The target is an ABM domain-containing protein from unclassified Gemmatimonadota.

Target sequence: MPKVLTAARVRVAAQNETEYVNTLRELSQFAEARGQRIWLFRNAKDPRLFIEFSESPTEMSHRAQASRLPEEIKLERRLQTIATYAPDAWELWSEVPVATASQA

Starting binder sequence: MREDIERIVKLIKKLRAEHGDKLYNEIIEILKEAKKEGFPAEQALDGVKYAVAYDLPKYFNEFYKVYSKLLDAIEESDNTYEILLELLEE

This is the structural model for those sequences.
Amino acid sequence: MPKVLTAARVRVAAQNETEYVNTLRELSQFAEARGQRIWLFRNAKDPRLFIEFSESPTEMSHRAQASRLPEEIKLERRLQTIATYAPDAWELWSEVPVATASQA
Amino acid sequence: MREDIERIVKLIKKLRAEHGDKLYNEIIEILKEAKKEGFPAEQALDGVKYAVAYDLPKYFNEFYKVYSKLLDAIEESDNTYEILLELLEE
């Protein structure tokens, strides 16, 4: 089964950035306990634009968020208040294995 | 609260009519399992929100507005599941 990814573009006003990063950090600890990996990158040209990557080992594990704690739900709702997620933020992408050419 | 439940039900039924039964059936199963297991309604609705996000991402922002208002209206000891399931299965 292929790994899956969501790649969410997020706009965050400057006054919200610290809270956004801290809130995402707290959420990522819960996600990592479930085997997800989270990355955050800033756009090279627009400092208010970020992309969140969330990777799971399978689509089933990516969708298995139904056991989220009330604490996690509160944090996610906070993110939705202080950040603007692009409409396609929740689109799922499946890994297509790419053989990396060896430098041998 | 009842009005907020009616709004989310109306949207789910609209999505069912426009996109078929797959998401609708998933939502029903999430709610029934959560009710059976005794999960708080907030937790079940979070699962429903993600089902919409992953199956019909184009409609997530519209759904989230209605979902968020319902969450603001939920009280700890309510019958949210029963009302939701009753209205959805009409």

All structures here are models, and every statement about binding is a prediction drawn from the modeled interface, not a measurement.

Step 1 substitutes D46N in binder helix 3, and predicted affinity rises. D46 lies against target I73, with its negative charge close to that of target E76. Asparagine keeps the I73 contact and is similar in size but neutral, so relief of charge repulsion is the likely explanation. The variant becomes the parent.

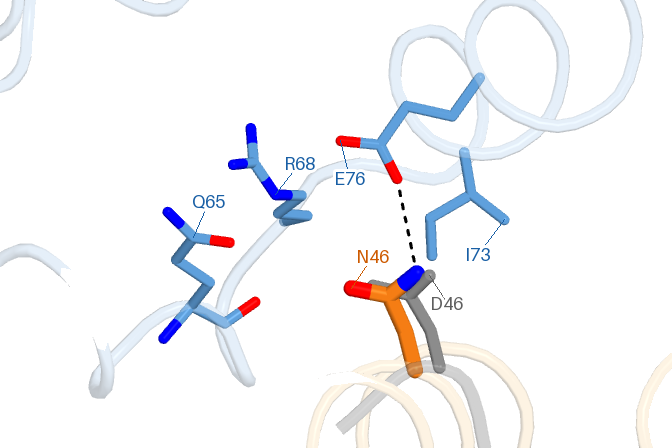
D46N with target Q65, R68, I73 and E76; in the close-ups, the old side chain is gray, the new one orange and target residues blue. Only one of the repeated predictions is pictured each time, with dashes for its possible hydrogen bonds; the discussion ignores those that don't recur across predictions.

In step 2, A53D, also in helix 3, scores far below the parent. A53 rests against target W90, whereas the aspartate variant yields no reliable model of the complex. A carboxylate is probably costly to strip of water and press against an indole ring. A53 is retained.

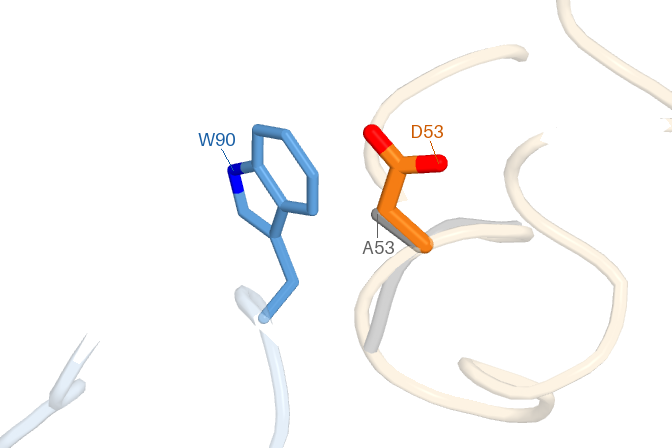
A53D shown with target W90.

Step 3 tests Y54D, with a large predicted loss. The parent's tyrosine contacts target H62, R63, W90 and L92. With aspartate, the binder cannot be placed on the target with any certainty, so the new contacts are unknown. A short, charged side chain presumably cannot cover the surface that the aromatic ring does. Y54 stays.

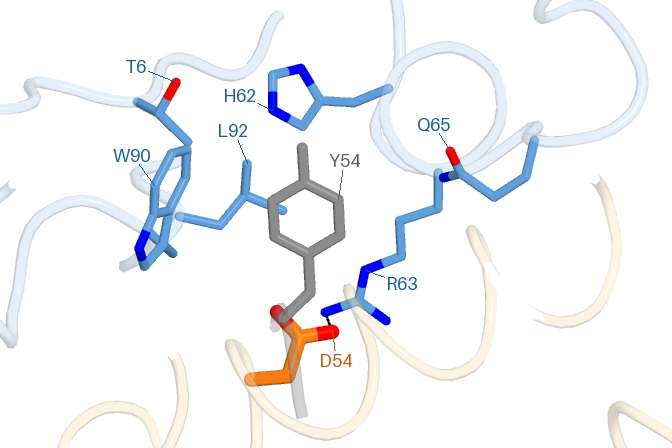
Y54D shown with target T6, H62, R63, Q65, W90 and L92.

Y50L, in step 4, underperforms in silico. From helix 3, Y50 lies along target Q65, R68 and E76 and hydrogen-bonds to the latter two. Leucine reaches only target Q65 and A66 and has no polar group to offer. The site appears to need hydrogen bonding as well as bulk, and the substitution is dropped.

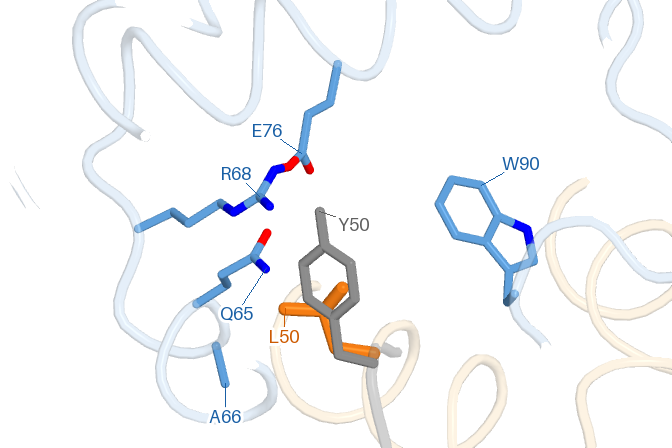
Y50L shown with target Q65, A66, R68, E76 and W90.

Step 5 introduces L71M in helix 4 and gives a predicted gain. Leucine and methionine both sit against target R77, so the contacts alone do not explain the difference. The flexible, unbranched methionine may fit more closely along the arginine's aliphatic stem. M71 is carried forward.

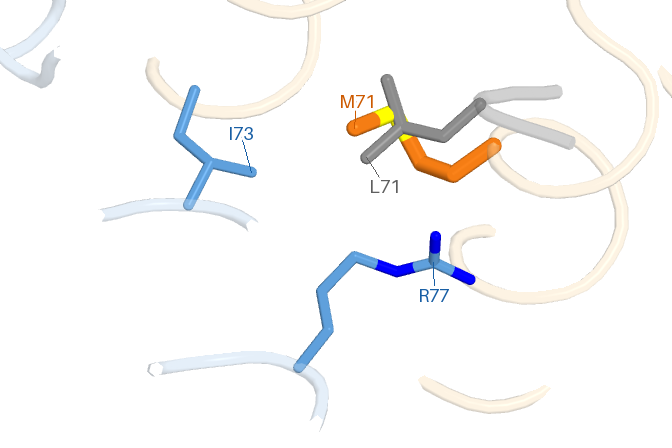
L71M shown with target I73 and R77.

With D55E in step 6, predicted affinity falls. Either acid at this helix 3 position forms a salt bridge with target R63, leaving no obvious cause. Possibly the longer glutamate gives up more freedom to make the same ion pair. The parent keeps D55.

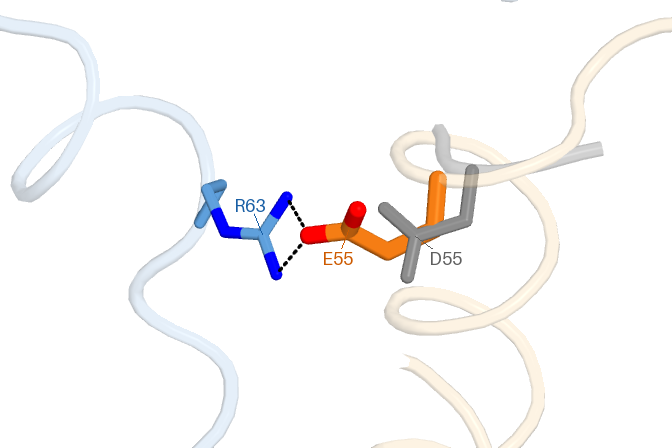
D55E shown with target R63.

Step 7, G47A in helix 3, scores about level with the parent. Glycine only grazes target Q65, and alanine does likewise. The added methyl group seems to be accommodated without finding useful surface, and it is not adopted.

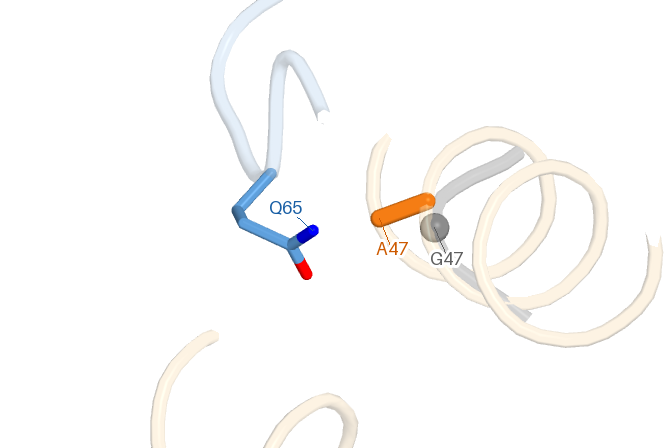
G47A shown with target Q65.

In step 8, the loop substitution F39K outperforms the parent in silico. Phenylalanine leans on target A66, while lysine hydrogen-bonds to that residue's backbone. Binder N46 also gains a hydrogen bond to target E76. A polar donor may suit this stretch of target loop better than a nonpolar ring, although the change at N46 could contribute. K39 joins the parent.

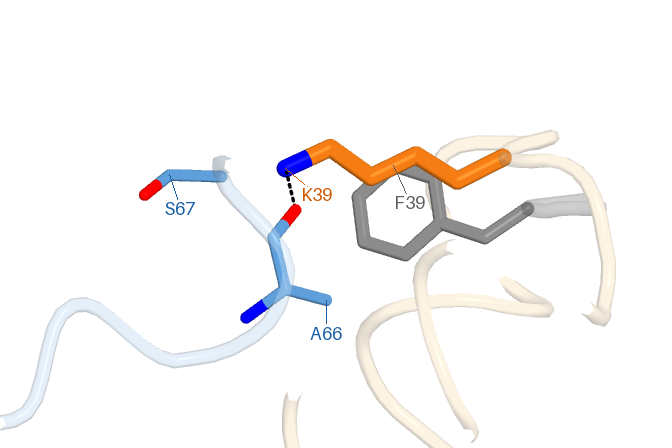
F39K shown with target A66 and S67.

Step 9 changes the neighboring loop residue, P40L, and predicted affinity rises. Proline has no consistent target contact, and leucine merely brushes target P70. More happens elsewhere: binder E42 now meets target P70, binder Y50 meets target A64, and binder Y54 meets target T6. The benefit may therefore be indirect, with removal of proline's backbone constraint letting helix 3 settle against the target. L40 is kept.

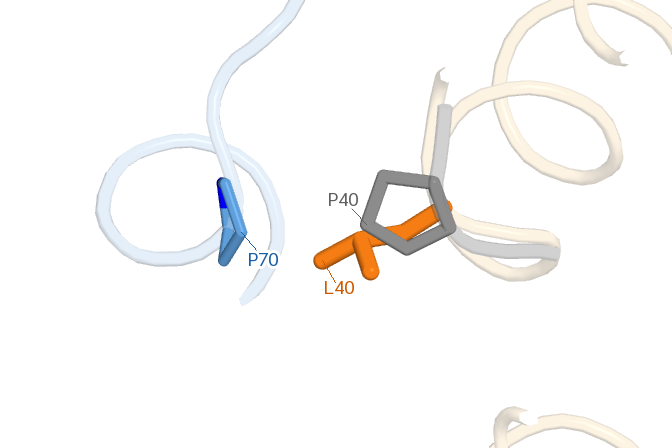
P40L shown with target P70.

E26D in helix 2, step 10, leaves predicted affinity essentially unchanged. E26 forms a salt bridge with target R63, but the shorter aspartate makes no lasting contact. The hydrogen bond from binder Y50 to target R68 also disappears. Neither interaction seems essential here, perhaps because D55 and the remaining Y50 contacts serve the same arginines. The parent retains E26.

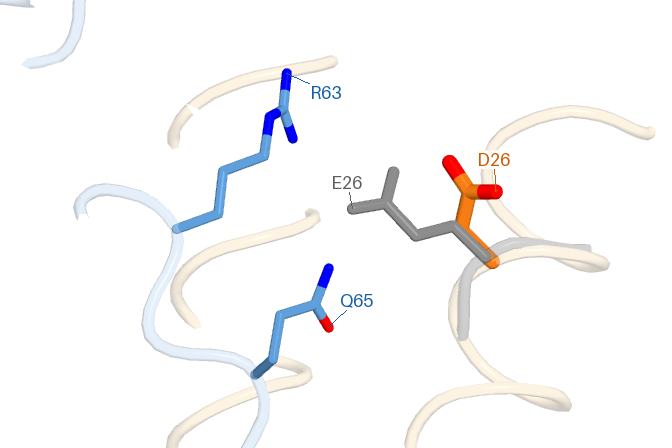
E26D shown with target R63 and Q65.

Step 11 makes F60L in helix 4, for a predicted loss. Both side chains contact target W90, and binder Y50 gains a contact with it as well. The list of partners thus does not account for the result, but a smaller aliphatic group plausibly matches the indole less well than an aromatic ring. F60 remains.

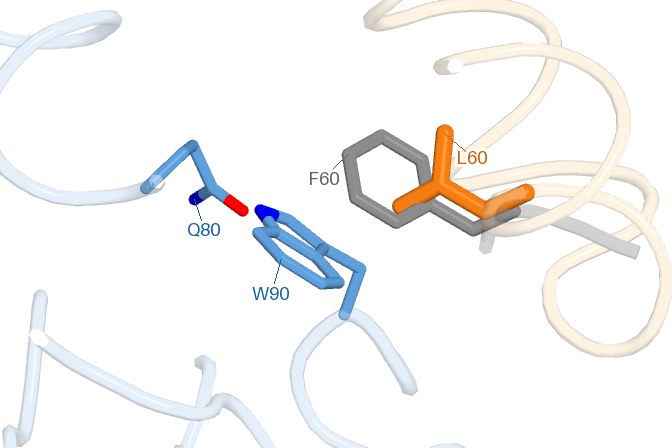
F60L shown with target Q80 and W90.

In step 12, Y50H performs on a par with the parent in silico. Y50 contacts target R63, A64, R68 and E76, hydrogen-bonding to R68 and E76. Histidine still lies against both arginines, keeps the bond to E76 and adds one to the R63 backbone. Binder K39 gains packing with target A66 and binder G47 forms a main-chain hydrogen bond with target Q65, while binder Y54 loses its bond to target H62. Taken with Y50L, this suggests that the position needs a polar ring able to reach E76, not tyrosine specifically. The parent is unchanged.

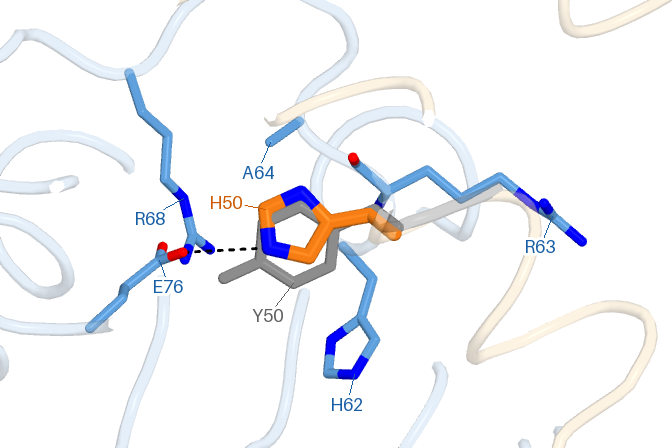
Y50H shown with target H62, R63, A64, R68 and E76.

With F60R in step 13, predicted affinity falls sharply. Arginine preserves the contact with target W90 and adds a hydrogen bond to the backbone of target A86. However, binder E42 loses target P70, and binder N46 loses both its contact with target R68 and its bond to target E76. A long, charged side chain beside W90 may shift helix 3 out of position. As with F60L, touching W90 is not enough to replace phenylalanine, which stays.

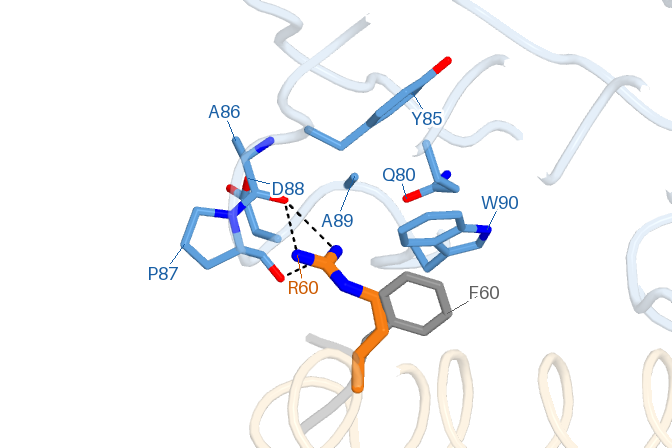
F60R shown with target Q80, Y85, A86, P87, D88, A89 and W90.

Step 14, Y64L in helix 4, scores below the parent. Leucine contacts target Q80 as tyrosine does, but hydrogen bonds are lost between binder Y54 and target H62 and between binder S68 and target R77. The larger ring may help hold the binder at an angle that supports those bonds. The substitution is discarded.

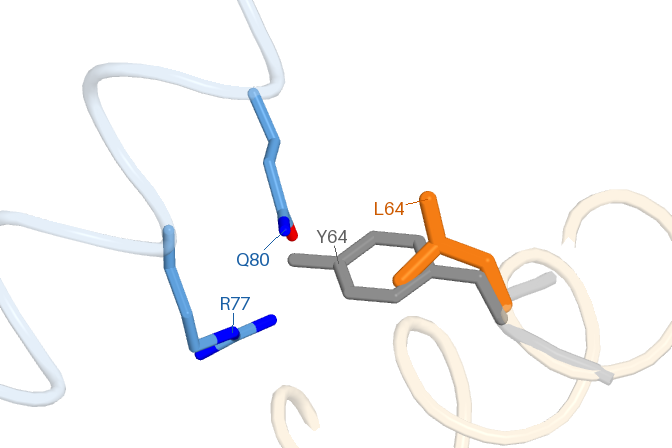
Y64L shown with target R77 and Q80.

K49Y in helix 3, step 15, underperforms the parent in silico. Lysine forms a salt bridge with target E76, whereas tyrosine contacts target W90 instead, and binder Y54 loses touch with target T6. The extra aromatic contact apparently does not compensate for the missing ion pair. K49 is retained.

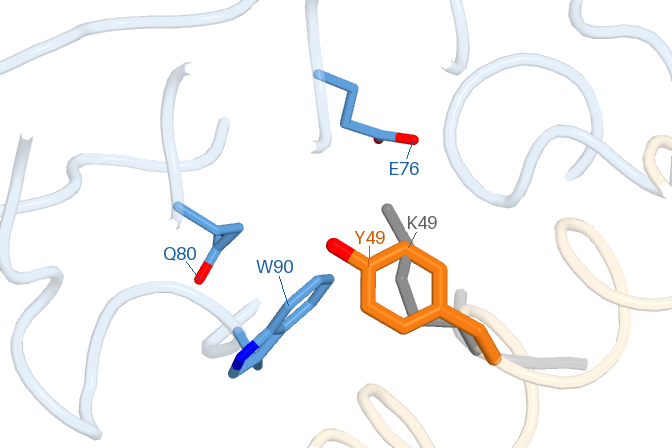
K49Y shown with target E76, Q80 and W90.

Step 16 tests M71E, and the predicted loss is large. Glutamate lies against target R77 as methionine does and even adds a salt bridge to it. Meanwhile, binder N46 loses contact with target R68, and binder Y50 loses its contact with target A64 and its hydrogen bond to R68. With leucine and methionine both faring better, the position seems to favor a nonpolar side chain, especially as binder D72 already pairs with R77. M71 stays.

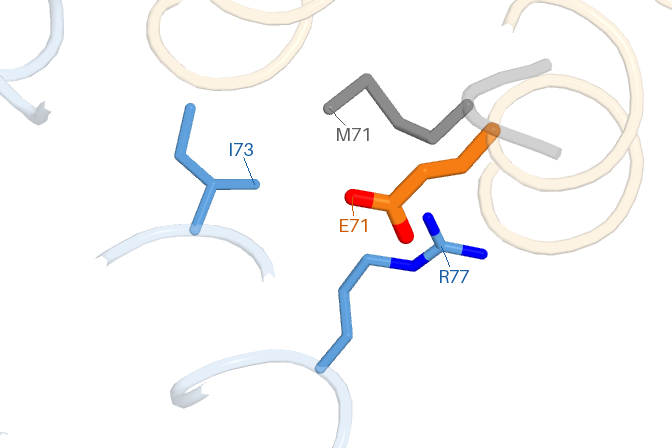
M71E shown with target I73 and R77.

The best design is the parent established in step 9, D46N+L71M+F39K+P40L. It scores far above the starting binder in silico, and its interface is modeled with confidence.

Final binder sequence: MREDIERIVKLIKKLRAEHGDKLYNEIIEILKEAKKEGKLAEQALNGVKYAVAYDLPKYFNEFYKVYSKLMDAIEESDNTYEILLELLEE

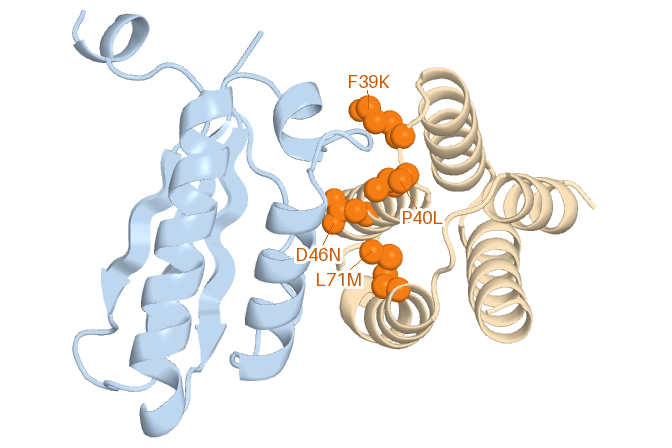
The final complex, with the target in pale blue, the binder in pale orange and side chains that differ from the start as orange spheres.

The predictions favor a binder whose helices 3 and 4 surround target W90 with uncharged side chains: a small one at 53 and aromatic rings at 54 and 60, with P57 alongside. Binder Y54 also spans target T6, H62, R63 and L92. Around target E76, they favor a neutral amide at binder position 46, lysine at 49 and a hydrogen-bonding ring, tyrosine or histidine, at 50. Target R63 is better served by aspartate than glutamate at binder position 55, while its salt bridge with binder E26 appears dispensable.

At target R77, the preferred arrangement is methionine at binder position 71 beside the polar contacts of S68 and D72, with binder Y64 against nearby target Q80. In the binder loop, lysine at 39 and leucine in place of proline at 40 are favored.

The models argue against charge at binder positions 53, 54, 60 and 71, against an acid at 46, and against exchanging the rings at 50, 60 or 64 for leucine. An added salt bridge or hydrogen bond is no assurance of a predicted gain when contacts elsewhere are lost with it.